Biochemist: How does the starting design, a 93-residue minibinder, sit on its target, the transcriptional regulator SlyA?

Target: MYTSLLTLADDTFCLRLQRAARMWRKVSDEELSKLNLSEATTTPLWLINKLGEGLRQRTLADHMGLEGQSLVRLLDQLEGAGLLIRKDDPTDRRAKALYLTDEGRNLAEQAEIVVRNIRARLLDGEPNENLAIVDRVFDKIINAASATSENSE

Starting design: QYTVTEETVELADKYAGNHNILQRFAARGAVALIDAAAELRRNRNSGRAPELRAKVIEQYRLARKILSKAPDLPKFQFVRDQVEEVFEAAQSQ

The two are predicted to dock like this:
């Protein structure tokens, strides 16, 4: 039986996780560039469309793993490009709610097609039970890391 | 997870004069086909394969019906190309 150690991974889990993420991003950027988009500019549009317009800015930052200032610069760019609008949340004046323009929705829908094709290509034939295991491992890492960050303040 | 139905096609027809709304229906059709094809690939060696092939064919038909309402614009041509590419790949499994 051949193991992952025989595929040249010296460290195993951490380096393989990082390499997989870089390769996934490379494929995503290649495919999105055909729409004159990058993963960085597409992800917020796609997430707003998928999670619902009116999404709070801090919720989007959490899903993207971005600090607030990094997200603000990205949203400035997308709003300047006519792809989204930020509005004050009527229930919390300190919160910004995010809405797509018609053009932003069109791009988000095109991005959804690209994202689904990439997933289908890169995970070709992978059983749902294996993907569920991977999701649990991702959640475990994210939750453990979040608890550590809160404690290390 | 996405599936389109004849009701979806009827709604797309109702809003066909609004190209932004129609594009969203067309994209939904493409996503539904992609999802159906992926499910078939995951189960190509199981007893579910024949029913899943039929689902792919039906979702392709419905996606084509939505796109038949669409003008020849780049945003619709992108969706058409994706639908045809996905279906062709699914048929070769």
């Amino acid at each position: 039986m051949y193991t992952s150690l025989l595929t040249l991974a010296d460290d195993t889990f951490c380096l393989r996780l990082q390499r997989a993420a870089r390769m996934w991003r490379k494929v995503s950027d290649e495919e999105l560039s055909k729409l004159n988009l990058s993963e960085a500019t597409t992800t917020p549009l796609w997430l707003i469309n998928k999670l619902g317009e009116g999404l709070r800015q801090r919720t989007l930052a959490d899903h993207m793993g971005l600090e607030g200032q990094s997200l603000v610069r990205l949203l400035d760019q997308l709003e300047g490009a006519g792809l989204l609008i930020r509005k004050d949340d009527p229930t919390d004046r300190r919160a910004k709610a995010l809405y797509l323009t018609d053009e932003g929705r069109n791009l988000a829908e095109q991005a959804e097609i690209v994202v689904r094709n990439i997933r289908a290509r890169l995970l070709d034939g992978e059983p749902n039970e294996n993907l569920a295991i991977v999701d649990r491992v991702f959640d475990k890492i994210i939750n453990a890391a979040s608890a550590t960050s809160e404690n290390s303040e | 997870q996405y599936t389109v139905t004849e009701e979806t096609v009827e709604l797309a027809d109702k809003y066909a004069g609004n190209h932004n709304i129609l594009q969203r229906f067309a994209a939904r059709g493409a996503v539904a086909l992609i999802d159906a094809a992926a499910e078939l690939r995951r189960n190509r060696n199981s007893g579910r394969a024949p029913e899943l092939r039929a689902k792919v064919i039906e979702q392709y038909r419905l996606a084509r019906k939505i796109l038949s309402k669409a003008p020849d614009l780049p945003k619709f041509q992108f969706v058409r190309d994706q639908v045809e590419e996905v279906f062709e790949a699914a048929q070769s499994q």

Structural biologist: Its helices 2 and 4 lie against a target helix. Binder Ala30, Val31, Ile34, Phe78 and Val79 gather around target Ile113, while binder Asp35 and Arg41 form salt bridges with target Arg116 and Asp124, respectively. All structures and binding effects here are computed predictions, not laboratory measurements.

Biochemist: What do the first trial's binder swaps, Tyr2Glu, Arg41Ser and Gln82Arg, do?

Structural biologist: They are expected to hurt badly. Previously, Tyr2 touched target Arg116, Arg41 had its salt bridge, and Gln82 hydrogen-bonded to target Asn117. The variant has no reliable placement, and no single swap can be blamed.

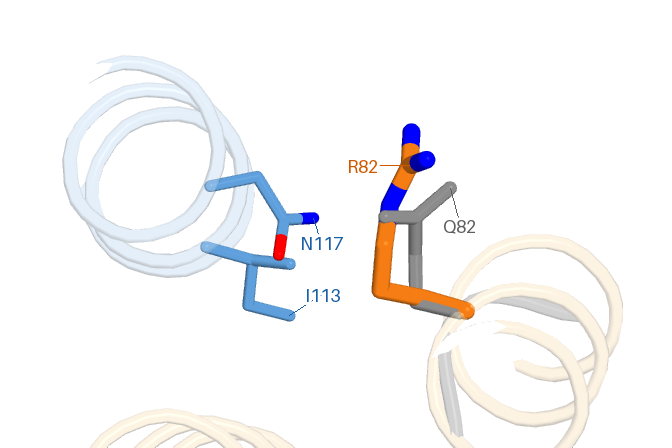
Gln82Arg laid onto the earlier pose, with the old side chain gray, the new one orange, and target Ile113 and Asn117 blue. Dashes in these pictures mark polar contacts in a single prediction; some don't hold up in repeat predictions, and the text doesn't count them.

Biochemist: And Asn20Thr, in helix 2?

Structural biologist: It is expected to help, giving the best design so far. Asn20's hydrogen bonds to target Asp102 and Asn106 disappear, and threonine only grazes target Arg105. However, binder Gln23 gains a hydrogen bond to target Asn106, and binder Lys75 settles against that residue, which may compensate.

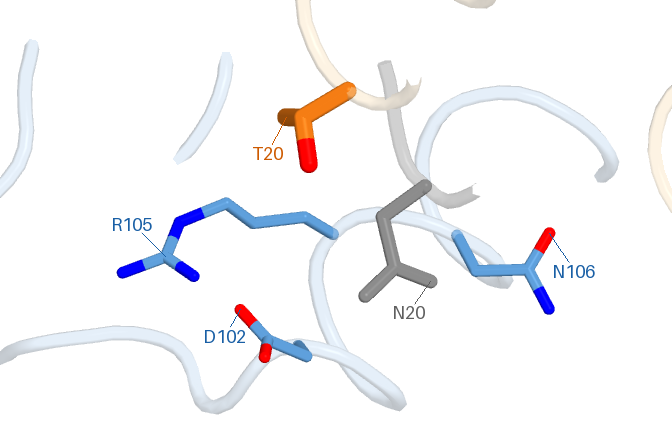
Asn20Thr beside target Asp102, Arg105 and Asn106.

Biochemist: Keeping Thr20, what about Arg42Gln, Lys75Asp and Gln82Phe?

Structural biologist: The set is computed to be strongly unfavorable. Arg42 lay along the target loop at Gly125 and Glu126, hydrogen-bonding to its backbone and to target Asn128. No dependable pose remains. Shorter glutamine may fall short there, and phenylalanine cannot reproduce Gln82's hydrogen bond.

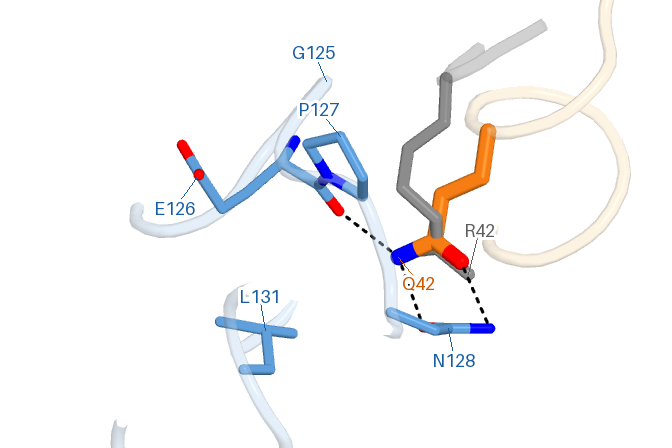
Arg42Gln near target Gly125, Glu126, Pro127 and Asn128.

Biochemist: How about Tyr2Asn, Gln23Ser and Arg42Tyr?

Structural biologist: They are expected to hurt. Position 2 loses a hydrogen bond to target Lys50, and Ser23 bonds to target Glu109 instead of Asn106. Tyr42 still covers the target loop, but without arginine's hydrogen bonds. Binder Arg24 also loses a salt bridge to target Glu109, so the cost may be spread out.

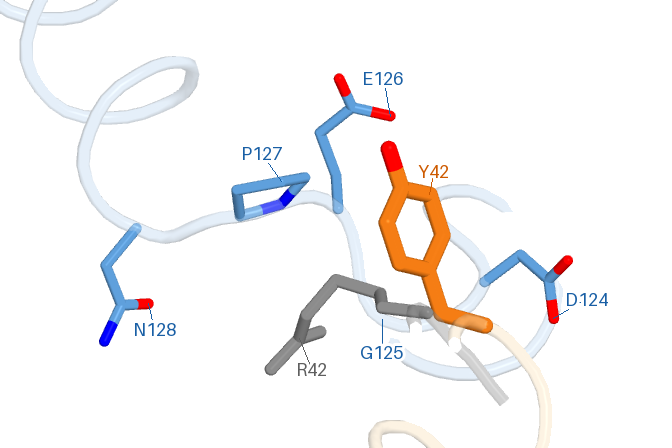
Arg42Tyr beside target Asp124 through Asn128.

Biochemist: What of Arg41His, Arg42Tyr and Lys75Asn?

Structural biologist: This trial is computed to be very unfavorable, with no trustworthy pose. Each swap removes positive charge, which plausibly suits this acidic target surface, especially where Arg41 meets target Asp124.

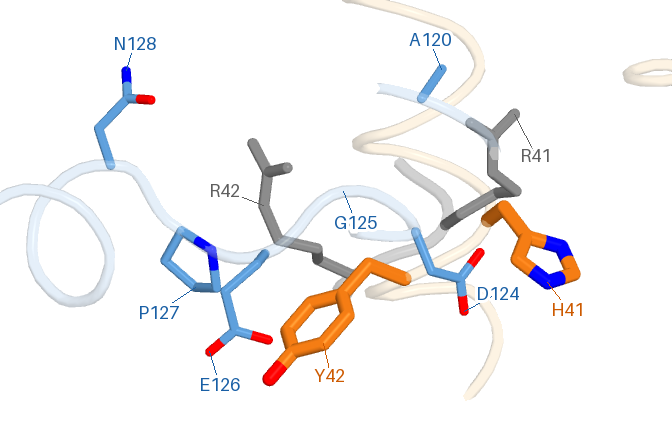
Arg42Tyr and Arg41His near target Ala120 and Asp124 through Asn128.

Biochemist: What does Phe78Leu do in helix 4?

Structural biologist: It is expected to hurt greatly. The ring rested against target Leu35, Gln110 and Ile113, and without it the binder's placement is uncertain. Leucine is also hydrophobic, but perhaps too small to span those residues.

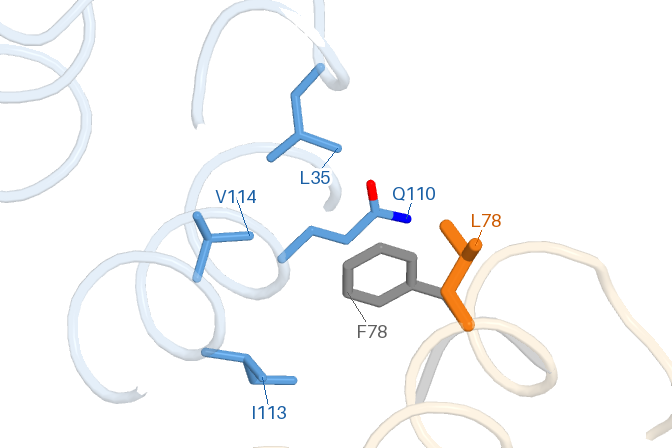
Phe78Leu laid onto the earlier pose, with target Leu35, Gln110, Ile113 and Val114.

Biochemist: And Arg24Asp, Ala27Leu and Arg41Gln, all in helix 2?

Structural biologist: Together they are computed to be highly unfavorable. The arginines paired with target Glu109 and Asp124, and Ala27 touched target Ile113. Aspartate might repel that glutamate and leucine might crowd the interface, but there is no reliable pose to check.

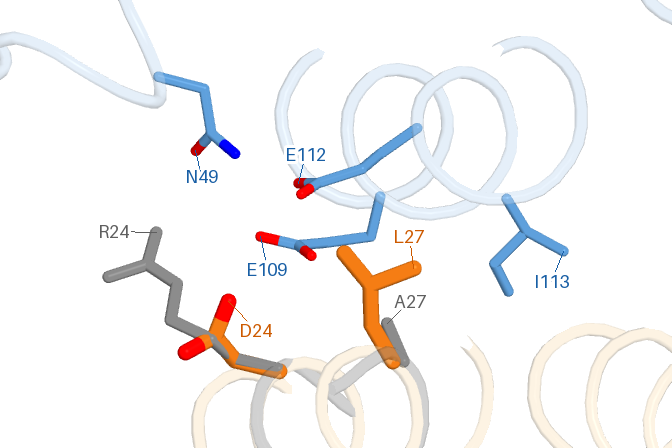
Arg24Asp and Ala27Leu laid onto the earlier pose, with target Asn49, Glu109, Glu112 and Ile113.

Biochemist: What happens with Gln23Lys, Arg24Pro and Arg42Tyr?

Structural biologist: They are expected to hurt severely, leaving no convincing arrangement. The original residues all made polar contacts, with target Asn106, Glu109 and Asn128 respectively. Proline, lacking a backbone amide hydrogen, may also disrupt helix 2.

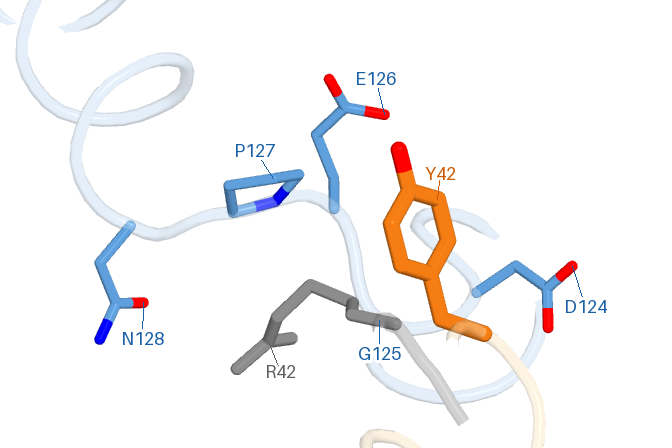
Arg42Tyr with target Asp124 through Asn128.

Biochemist: How do Tyr2Glu, Thr20Asn and Gln23Met fare?

Structural biologist: They are computed to be favorable, and all enter the best design so far. Glu2 makes no lasting target contact, while restored Asn20 again hydrogen-bonds to target Asp102 and Asn106. Met23 gives up glutamine's hydrogen bonds but lies across target Asn106, Glu109 and Gln110, and binder Phe78 reaches target Val114. Broader packing may explain the gain, though no swap is isolated.

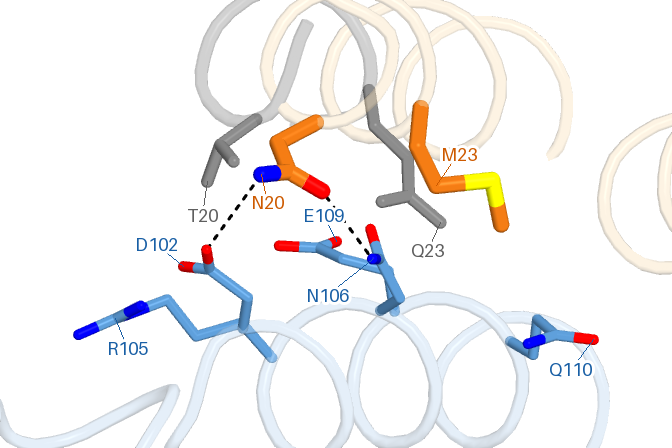
Gln23Met and Thr20Asn near target Asp102, Asn106, Glu109 and Gln110.

Biochemist: From there, what about Val31Leu?

Structural biologist: It is expected to hurt badly. Valine sat against target Ile113 and Arg116, at the center of the interface. The longer leucine may not fit these surroundings, but its contacts cannot be established.

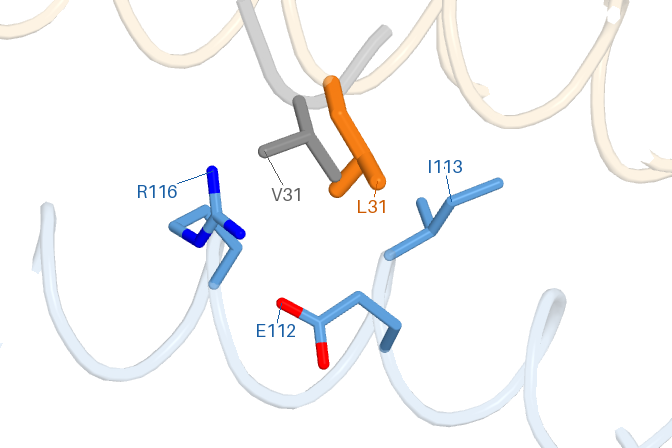
Val31Leu beside target Glu112, Ile113 and Arg116.

Biochemist: And Val31Gln?

Structural biologist: That is computed to be strongly unfavorable too, without a credible pose. A polar amide is probably a poor replacement for valine's methyl groups against target Ile113.

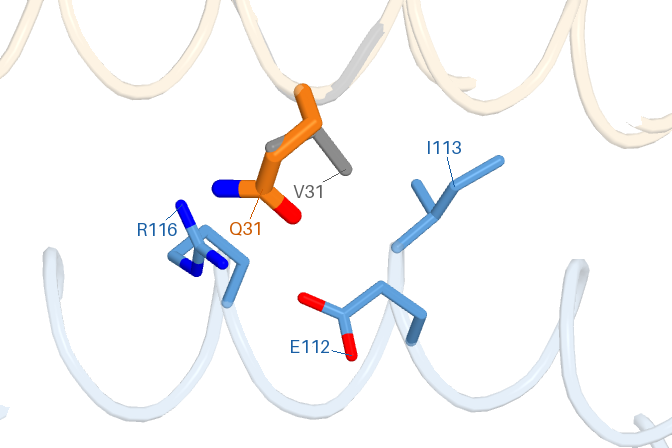
Val31Gln laid onto the earlier pose, with target Glu112, Ile113 and Arg116.

Biochemist: What about Ile34Asn, a helical turn along?

Structural biologist: It is expected to hurt greatly. Isoleucine nestled against target Arg116 and Asn117, whereas the variant cannot be placed reliably. Even polar residues offer carbon surfaces, which smaller, polar asparagine probably covers poorly.

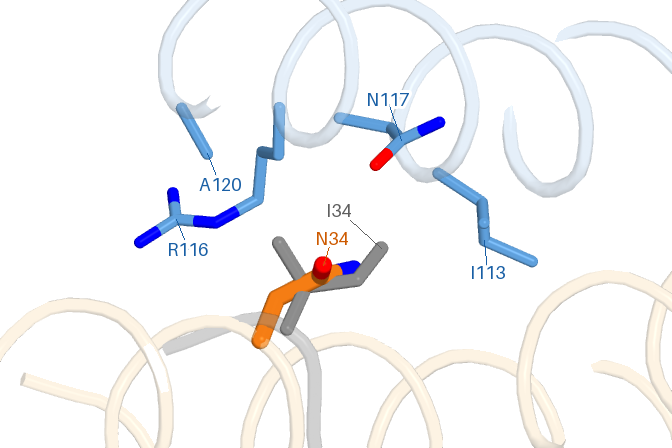
Ile34Asn near target Ile113, Arg116, Asn117 and Ala120.

Biochemist: What do Ala27Ser, Asp35Ala and Arg41Asn do?

Structural biologist: They are computed to be about neutral and are not kept. The salt bridges to target Arg116 and Asp124 go, but Ser27 hydrogen-bonds to target Glu109, and Asn41 to target Asp124. Either the new bonds compensate or those bridges contribute little.

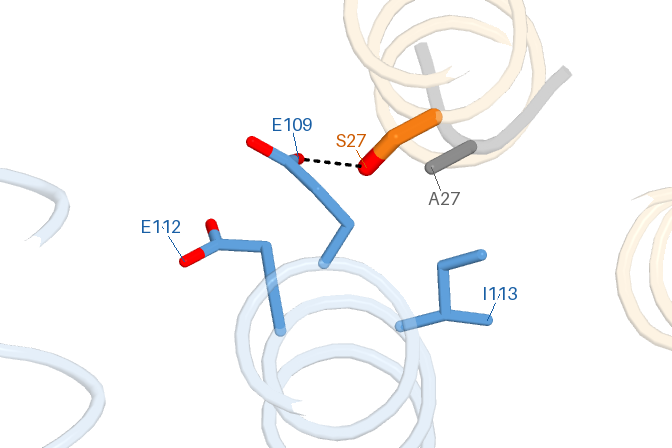
Ala27Ser beside target Glu109, Glu112 and Ile113.

Biochemist: And Gln1Ile, Asn20Tyr and Lys75Gln?

Structural biologist: They are expected to make little difference, so the best design so far stands. Position 1 has no stable target contact either way, and position 75 still only brushes the target. Tyr20 leans on target Asp102 and Asn106, replacing hydrogen bonds with packing.

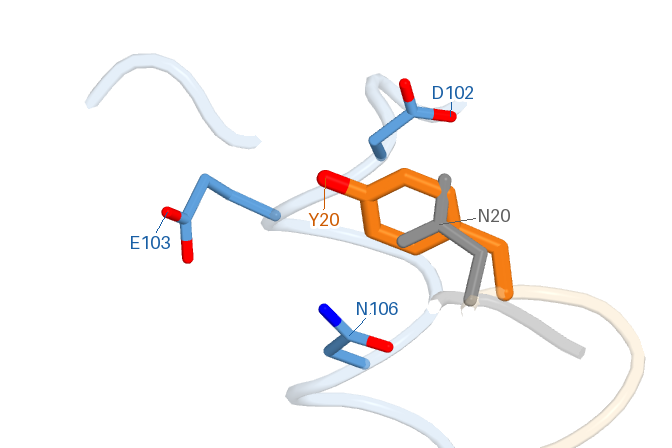
Asn20Tyr near target Asp102, Glu103 and Asn106.

Biochemist: What about Asn20Tyr alone?

Structural biologist: It is expected to help and is carried forward. Tyr20 keeps contact with target Asp102, hydrogen-bonds to target Glu103 and, through its backbone, to target Asn106. Binder Lys75 also gains a hydrogen bond to that asparagine, so replacing the lysine may have masked the benefit in the previous trial.

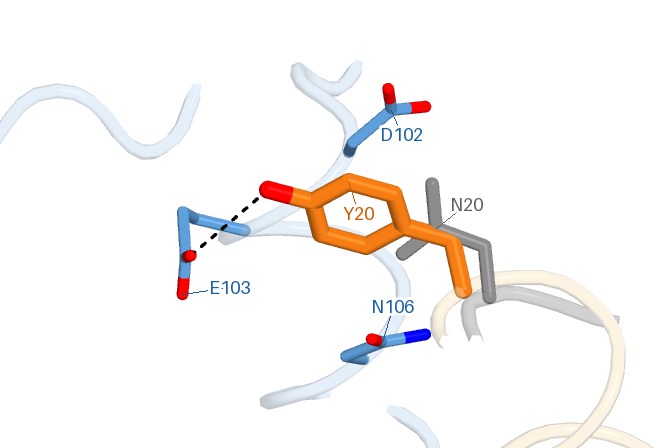
Asn20Tyr with target Asp102, Glu103 and Asn106.

Biochemist: How do Arg24Lys, Val31Leu and Gln91Met fare?

Structural biologist: They are computed to be favorable and are kept. Lys24 still touches target Glu109, losing arginine's salt bridge but also its close approach to positively charged target Arg105. Leu31 retains valine's contacts and adds target Glu112, while Met91 makes no consistent contact. Since Val31Leu alone was expected to hurt badly, context evidently matters. Lys24 or the earlier Tyr20 may accommodate it, but the contacts do not settle why.

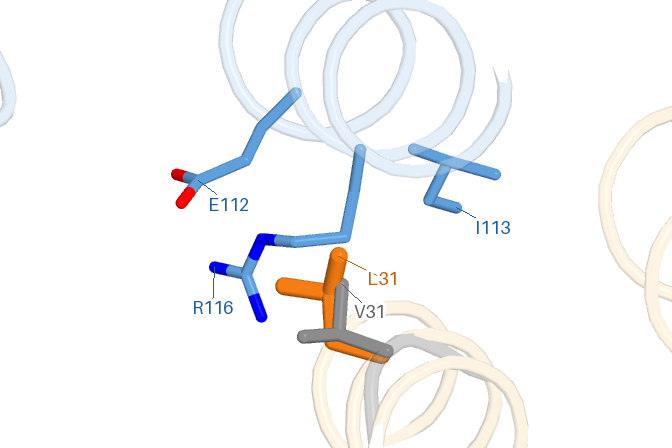
Val31Leu with target Glu112, Ile113 and Arg116.

Biochemist: Which design is best overall?

Structural biologist: This last one: QETVTEETVELADKYAGNHYILMKFAARGALALIDAAAELRRNRNSGRAPELRAKVIEQYRLARKILSKAPDLPKFQFVRDQVEEVFEAAMSQ

It carries Tyr2Glu, Asn20Tyr, Gln23Met, Arg24Lys, Val31Leu and Gln91Met. It is computed to be far more favorable than the start, with a confidently predicted interface.

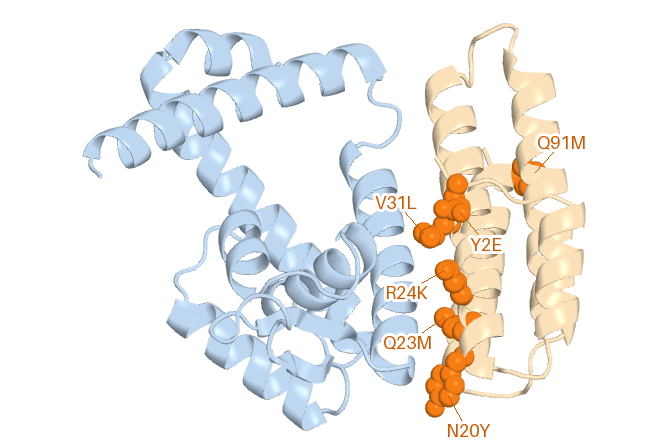
The final complex, with the target pale blue, the binder pale orange and side chains that differ from the start as orange spheres.

Biochemist: So what does this target want from a binder?

Structural biologist: The predictions favor a hydrophobic center around target Ile113 and Arg116. The binder supplies it with aromatic Phe78, aliphatic Ile34 and Val79, small Ala30, and valine or, depending on context, leucine at 31. Nearby, they favor binder Tyr20 and Lys75 around target Asn106, with Met23 and Lys24 supported only in combinations. The best design also retains Gln82 bonding to target Asn117 and Arg42 along the target loop, although neither was changed alone. The salt bridges from binder Asp35 and Arg41 appear replaceable in at least one combination.

The predictions argue against polar side chains at binder positions 31 and 34, and against shrinking Phe78. Less directly, they discourage aspartate or proline at 24 and removing several positive charges at once.